Designing a nanobody against an SMI1/KNR4 domain protein

Our target was the SMI1/KNR4 domain protein of Propionibacterium acidifaciens, with this sequence: MEWLNELVKIVPPSNAHNISNGSTQDDSGEFPESYTTLVNTYGPGYFDDFLYLLSLNNENKYLDARFQTRAQRDALHTVNASGERLPDRIESIDDLLVWAMTDNGDVCYWMPSGTGGCVVIMDSRAPEWCFYDMGVTEFMYRLLRKDIIVPIFPPDFPSTIHTFSRL

The starting nanobody, numbered sequentially along the chain, was: QVQLVETGGGLVQAGGSLRLSCATSGFIRMILVVGWYRQAPGKERELVASIIGGLNINYADSVKGRFTISRDNAKNTISLEMNSLKPDDTAVYYCNIIVTNNPDKENWGQGTQVTVSS

Predicted complex (target, then binder):
């Protein structure tokens, strides 16, 4: 599946270079290849000025996917312990991985399942949850093409002309 | 540039309450961390409360149960509700944010003075 090739055709990577942001190394192997290939190609940055792709081994810990994964798991454990119900599809908080966040504070998770997995989008304010049974790069492509709709995201995203900006 | 303006400080009796607000202006991308800090005379600036990634809320041990941090995205405001105030809470209070475009930027306002009399 060459979803990355299709994605690059509609939103080329930025020309900016920063060796601290381009790491491909997933020491644990826990992140899916559809995410690691995406971040190796683009680096961290914004799709369509709204959805920020996190990177691994980022010098800024708040833009690091592992740091955000731990932070968001801790928050979800606190919410769950207070009695707020999580969706039934979330079988284990500790399996969720964070790979992106939005300017509105939405959190984009990867939820592994067997040999595949699921993209999970949460509006942390409400909260609302959406599930998409596809890889991360497929999700990004279909999202930008408007082949899928994420009701959580604002109506002006994705934009008509797609961009990726590392800064 | 992001501008930060703290308000809501003042003189209050021990046991009283104050609500601090932080107005943000300028071009703001994704806010990764919001925080309230304080600095008493002759002391280092210390973290009081923070929100990481929307849901992860942290408090200094000295303020747990008494202070509440919140964020209103619609109004671009960050608040610190302070209850059961003690003389040891006397300090200048600063808000700060970390954003995707300036994660280590010096985005400090002038602060707001909180004075708690015994």
């Amino acid at each position: 599946m060459e979803w990355l090739n299709e994605l690059v055709k509609i939103v080329p990577p930025s020309n900016a270079h920063n060796i601290s942001n381009g790491s491909t190394q997933d020491d644990s192997g826990e992140f899916p290849e559809s995410y690691t290939t995406l971040v190796n190609t683009y680096g961290p940055g914004y799709f369509d000025d709204f959805l920020y792709l996190l990177s691994l081994n980022n010098e800024n810990k708040y833009l690091d996917a592992r740091f955000q994964t731990r932070a968001q798991r801790d928050a979800l454990h606190t919410v769950n312990a207070s009695g707020e119900r999580l969706p039934d599809r979330i079988e284990s908080i500790d399996d969720l991985l964070v790979w992106a966040m939005t300017d509105n504070g939405d959190v984009c998770y990867w939820m592994p399942s067997g040999t595949g997995g699921c993209v999970v989008i949460m509006d942390s304010r409400a909260p609302e949850w959406c599930f998409y049974d596809m890889g991360v790069t497929e999700f990004m492509y279909r999202l930008l093409r408007k082949d899928i709709i994420v009701p959580i995201f604002p109506p002006d995203f994705p934009s008509t002309i797609h961009t990726f900006s590392r800064l | 540039q992001v501008q930060l303006v703290e308000t809501g400080g003042g003189l209050v009796q021990a046991g009283g309450s104050l609500r601090l607000s932080c107005a943000t202006s300028g071009f703001i991308r994704m806010i990764l961390v919001v925080g309230w800090y304080r600095q008493a005379p002759g002391k280092e600036r210390e973290l009081v409360a923070s929100i990481i990634g929307g849901l992860n809320i942290n408090y200094a041990d000295s303020v747990k149960g008494r202070f509440t941090i919140s964020r209103d995205n619609a109004k671009n405001t960050i608040s610190l509700e302070m209850n059961s105030l003690k003389p040891d809470d006397t300090a200048v209070y600063y808000c700060n944010i970390i954003v995707t475009n300036n994660p280590d930027k010096e985005n400090w306002g002038q602060g707001t003075q909180v004075t708690v009399s015994s």

All structures and binding changes here were computed, and none was checked by measurement.

We began with G53N/N56Y/T100M. In the binder's CDR2, G53 grazed the target's Q68, Q72 and M101, and N56 hydrogen-bonded to the backbone of target A71. In CDR3, T100 hydrogen-bonded to target Y46 and rested against Y46 and L63. Predicted binding went down. The design could not be placed reliably on the target, so there were no new contacts to read, and any of the three mutations could have been responsible. The starting design remained the parent sequence.

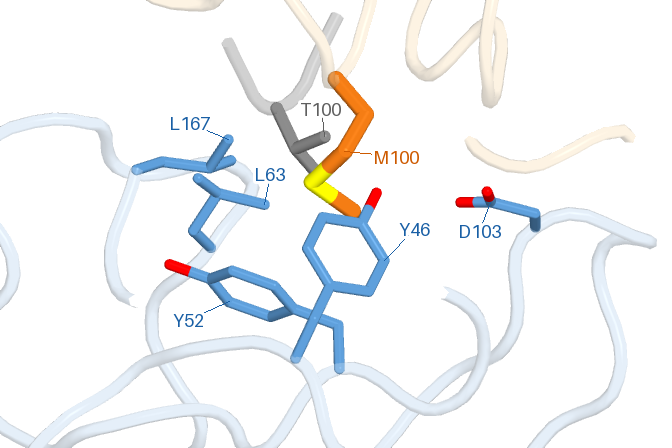
T100M near target Y46, Y52 and L63, with the old side chain in gray, the new one in orange and target residues in blue. The close-ups each come from a single predicted structure, whose polar contacts are dashed; only those that persist from model to model count as bonds in the text.

Next came R29K/I52Y/P103D. R29, in CDR1, lay against target Y46 and D49, hydrogen-bonded to the D49 backbone and formed salt bridges with D49 and D103. The binder's I52 touched target Y62 and F67, and its P103 touched N60. Carrying these mutations, the modelled complex appeared less stable than the parent's, and its arrangement was uncertain. Lysine keeps arginine's charge but offers fewer hydrogen bonds, and a new aspartate might be unwelcome near an acidic patch, though neither idea was tested alone.

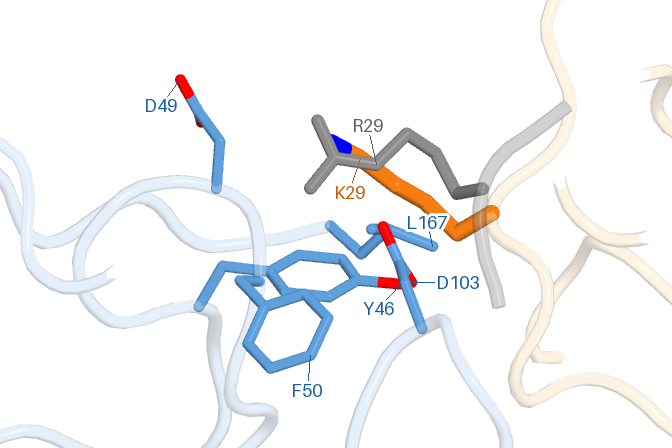
R29K beside target Y46, D49 and D103.

In V33I/L55D/I98N, the binder's V33 and I98 had both leaned on target Y62, and L55 on target M122 and S124. Our model suggested that this combination hindered recognition of the target, and it found no dependable binding mode. Two hydrophobic side chains had become polar, which may have made them more costly to bury.

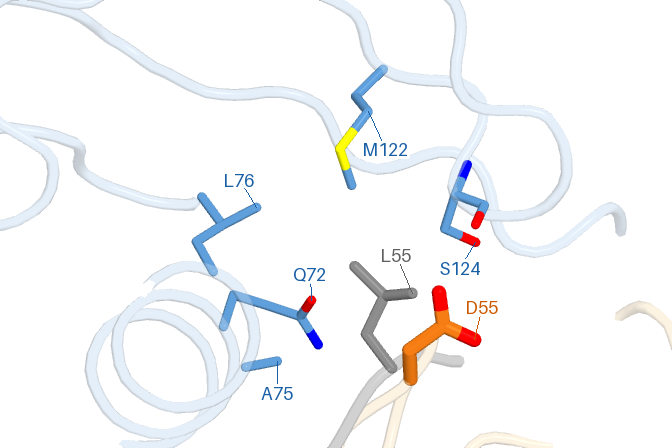
L55D, laid onto the parent's pose, among target A75, L76, M122 and S124.

The design I52F/L55V changed only CDR2, where I52 met target Y62 and F67, and L55 met M122 and S124. Compared with the parent sequence, the computed outcome was negative for binding. Both positions stayed hydrophobic, one growing and one shrinking, but without a trustworthy pose the contacts offered no explanation.

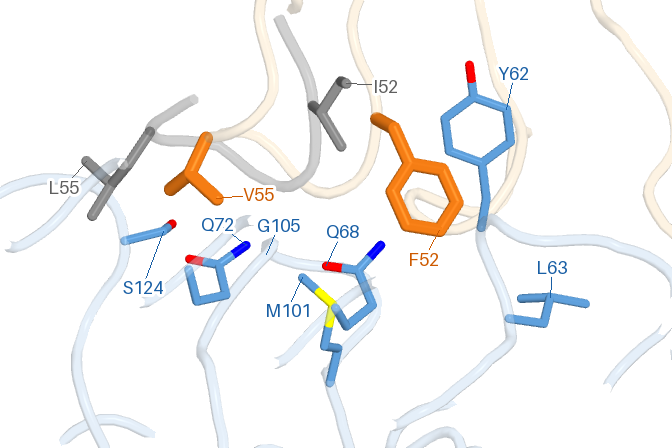
I52F and L55V with target Y62, Q68, Q72 and S124.

With I52V/G54L, we trimmed the binder side chain facing target Y62 and F67 and enlarged a glycine that just brushed target S124. The prediction was a regression from the parent sequence, again with no clear placement. Glycine permits backbone angles that leucine disfavors, so a distorted CDR2 turn was one possibility.

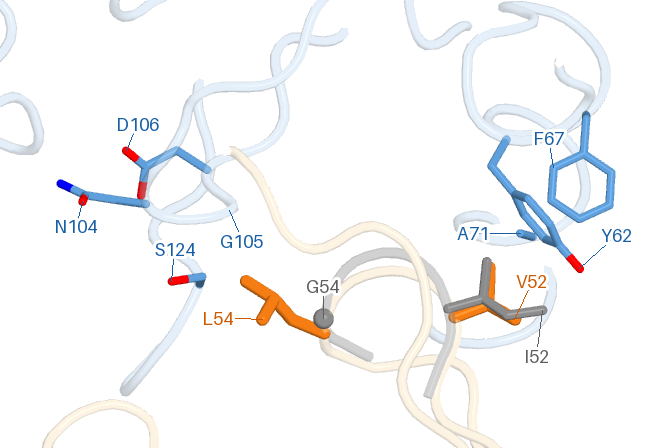
I52V and G54L with target Y62, F67 and S124.

Then came R29I/I52L/N56D, at the binder residues that formed salt bridges to target D49 and D103, touched Y62 and F67, and bonded to the A71 backbone, respectively. These mutations were predicted to weaken binding, and the pose was unresolved. Isoleucine cannot make arginine's polar contacts, and aspartate lacks asparagine's side-chain hydrogen-bond donor, so either loss may have mattered. We were still working from the starting sequence.

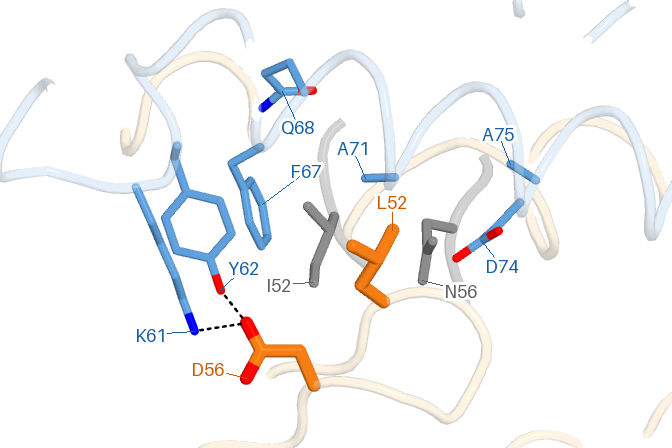
I52L and N56D near target Y62, F67 and A71.

The design T100M/N101M altered neighbors in CDR3. T100 had its hydrogen bond to target Y46 and its contacts with Y46 and L63, while N101 had no consistent partner. Here predicted binding went up, and this design became the parent sequence.

The nanobody shifted on the target. Binder M100 made a backbone hydrogen bond to target N60 and touched target Y62 and M101, while binder M101 settled against target Y46, Y52 and L63. The binder's F27 and R29 gained packing against target D103, and its P103 reached Y62. Meanwhile, binder M30 lost its backbone bond to Y46 and its contacts with target M101 and T102. Flexible, nonpolar methionines plausibly suited this aromatic and aliphatic surface, although we could not divide the credit between them.

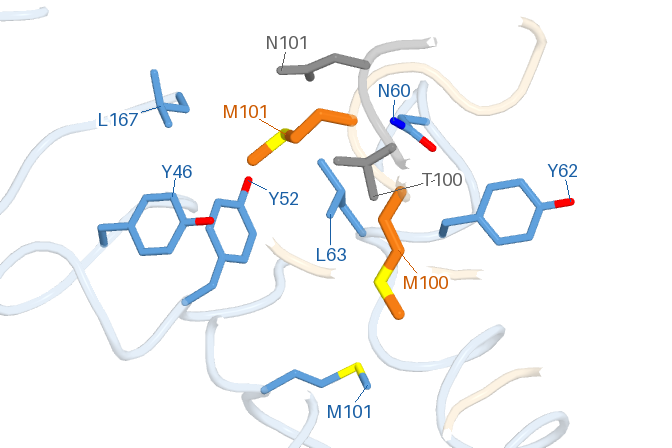
T100M and N101M among target Y46, Y52, N60, Y62, L63 and M101, with the old binder laid onto the new pose.

On that parent we tried G54A/L55F/P103G. Binder G54 skimmed target S124 and R125, L55 now lay against A75, L76 and M122, and P103 against Y62. With these mutations the predicted complex looked less stable, and no convincing pose emerged. Phenylalanine may have been too bulky, or exchanging proline for glycine may have loosened CDR3.

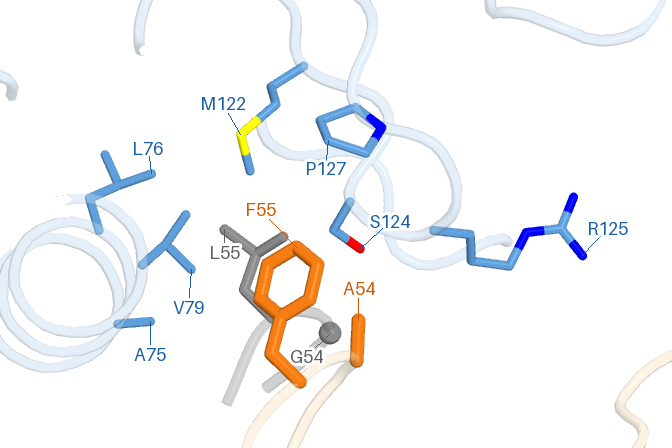
G54A and L55F near target A75, L76, M122, S124 and R125.

Next was G53N alone, at a binder glycine that made only glancing contact with target Q72. Our model suggested that it enhanced recognition, and we carried it forward. N53 hydrogen-bonded to target Q68 and, through its backbone, to Q72. Elsewhere, binder M30 regained target M101 and made a backbone bond to D103, binder M101 reached L167, and F27 slipped away from D103.

An amide is a natural partner for the glutamines on this helix, which probably explains the gain. Both G53N and T100M had been in the first design, so its loss may have come from N56Y or from the absence of N101M.

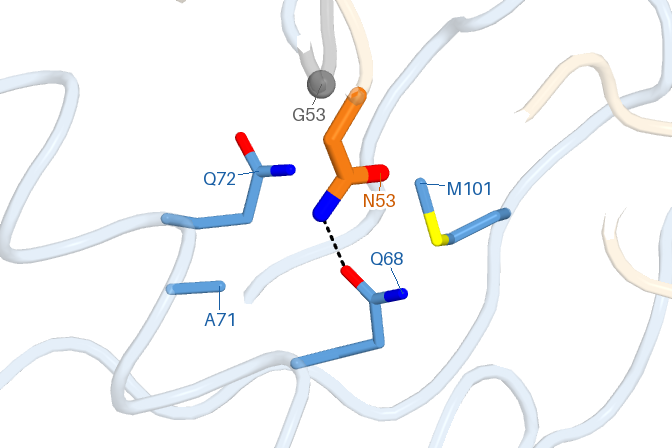
G53N facing target Q68, A71 and Q72.

We then made I52F/L55V/V99L. In this parent, neither I52 nor V99 held a lasting contact with the target, while L55 touched target A75, L76, M122 and S124. The computed outcome was positive for binding, and this became the new parent sequence.

Binder F52 reached target Y62, V55 kept only A75, and L99 still had no regular partner. Binder M100 traded Y62 for L63, and N53 lost its backbone bond to Q72. The meeting of aromatic rings may have helped, but so might an indirect effect of V99L on CDR3. Notice that I52F/L55V had been unfavorable in the starting sequence, so its effect apparently depended on the surrounding residues.

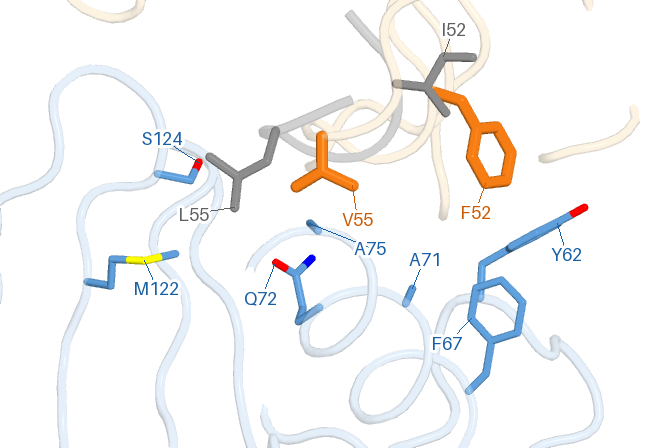
I52F and L55V with target Y62, A75, M122 and S124.

In F52I/V55R/M101E, the old residues were binder F52 against target Y62, V55 against A75, and binder M101 against target Y52, L63 and L167. This was a predicted step back from the parent sequence. I52 lost hold of Y62, which binder M100 picked up. R55 touched target V79 and S124 and formed a salt bridge with E84, while E101 retained only L167. The likely lesson was that a new salt bridge did not repay the lost hydrophobic packing, especially with a carboxylate replacing methionine, though no mutation was isolated.

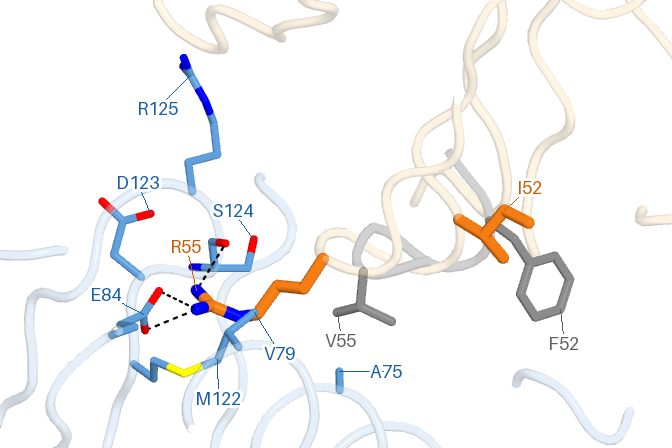
F52I and V55R, shown with target A75, V79, E84 and S124.

The single mutation L32F changed a CDR1 leucine that rested on target Y62. It was predicted to weaken binding greatly. F32 still touched Y62, but binder F52 no longer did, and binder M30 lost both target M101 and its backbone bond to D103. New packing of binder R29 against D103 and M100 against Y62 did not compensate. The larger ring seemed to crowd this spot and dislodge its neighbors.

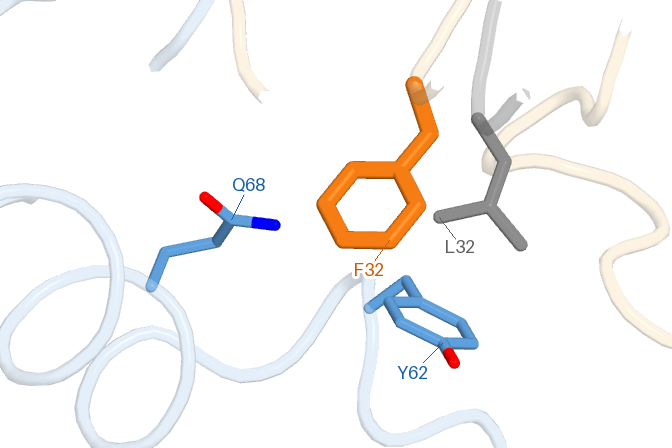
L32F next to target Y62 and Q68.

With R29A, we removed the binder side chain that lay along target Y46, bonded to the D49 backbone and paired with the charges of D49 and D103. Expected binding went down. Alanine only grazed Y46 and D103, presumably because a methyl group could neither cover the ring nor bond to the aspartates.

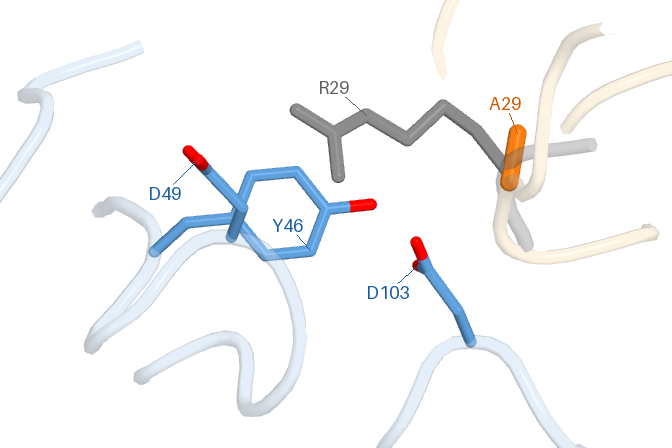
R29A with target Y46, D49 and D103.

In F27L/F52R/N53Q, binder F27 had been in faint contact with target D49 and D103, F52 had rested on Y62, and N53 had bonded to Q68. The modelled complex appeared about as stable as the parent's, and we kept the parent sequence. Q53 preserved the bond to Q68, L27 had no persistent contact, and R52 only brushed Y62. Binder M100 moved from L63 to Y62, perhaps covering for the missing ring. This suggested that either amide could serve at position 53 and that F52 was not indispensable.

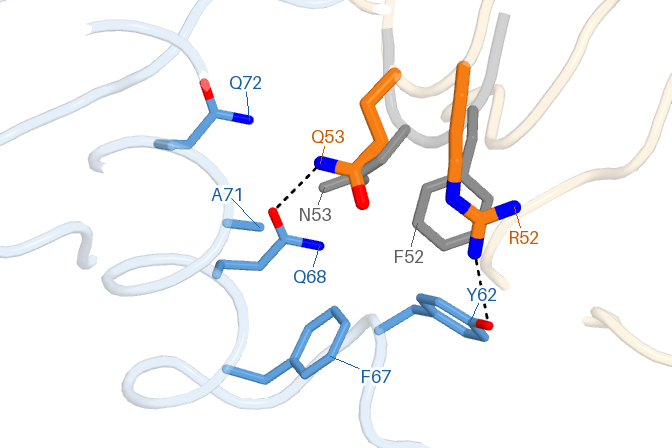
F52R and N53Q near target Y62, Q68 and Q72.

The mutation R29H returned to the binder arginine that engaged target Y46, D49 and D103. Our model suggested that it left recognition essentially unaffected, so R29 stayed. H29 gave up the salt bridges but hydrogen-bonded to Y46 and D103 and nestled against both. Taken with the alanine result, this implied that the position needed a sizable hydrogen-bonding side chain more than a full positive charge.

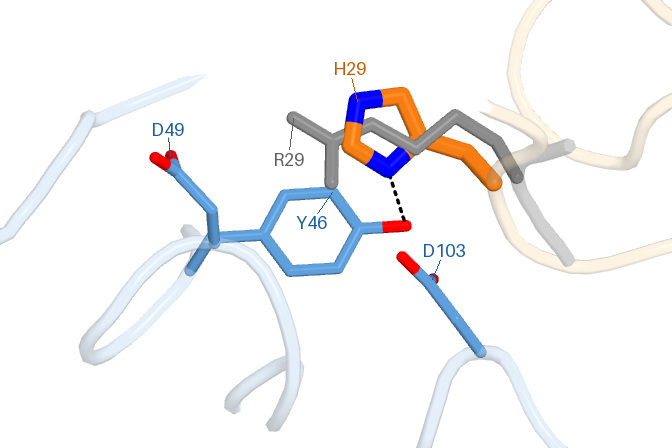
R29H with target Y46, D49 and D103.

The best design overall therefore carried I52F/G53N/L55V/V99L/T100M/N101M. It was predicted to bind far better than the start, with moderate confidence in its interface.

Its sequence was: QVQLVETGGGLVQAGGSLRLSCATSGFIRMILVVGWYRQAPGKERELVASIFNGVNINYADSVKGRFTISRDNAKNTISLEMNSLKPDDTAVYYCNIILMMNPDKENWGQGTQVTVSS

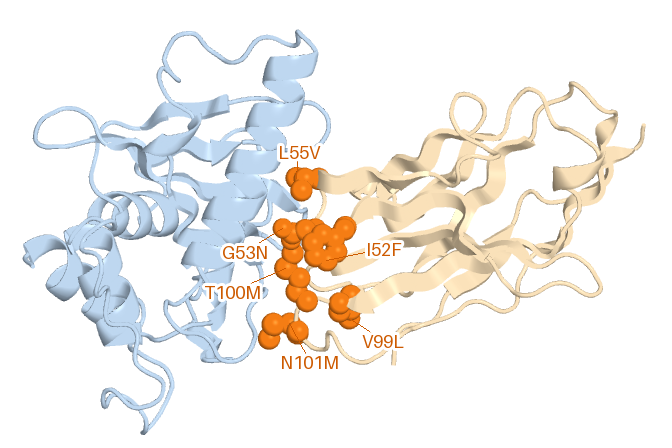
The whole final complex, with the target in pale blue, the binder in pale orange and the side chains that differ from the start as orange spheres.

So what did this target want? The predictions favored hydrophobic coverage of its Y52, Y62, L63, M101 and L167, supplied by the binder's M30, L32, F52, M100, M101 and P103. The methionine pair in CDR3 suited that surface, and leucine was strongly preferred to phenylalanine at binder position 32, while position 52 seemed more forgiving.

Around that core, they favored arginine or histidine at binder position 29 for target Y46 and D103, and an amide at 53 for target Q68. Valine at 55 sufficed against target A75. The framework also took part, with binder N73 bonding to the backbone of target N104 and binder R71 lying against target R125 despite their like charges, though neither was varied.

The predictions argued against extra bulk at binder position 32, against cutting 29 down to alanine and, less certainly, against putting a negative charge at 101. They also suggested that a mutation rejected in one combination could be worth trying again once its neighbors had changed.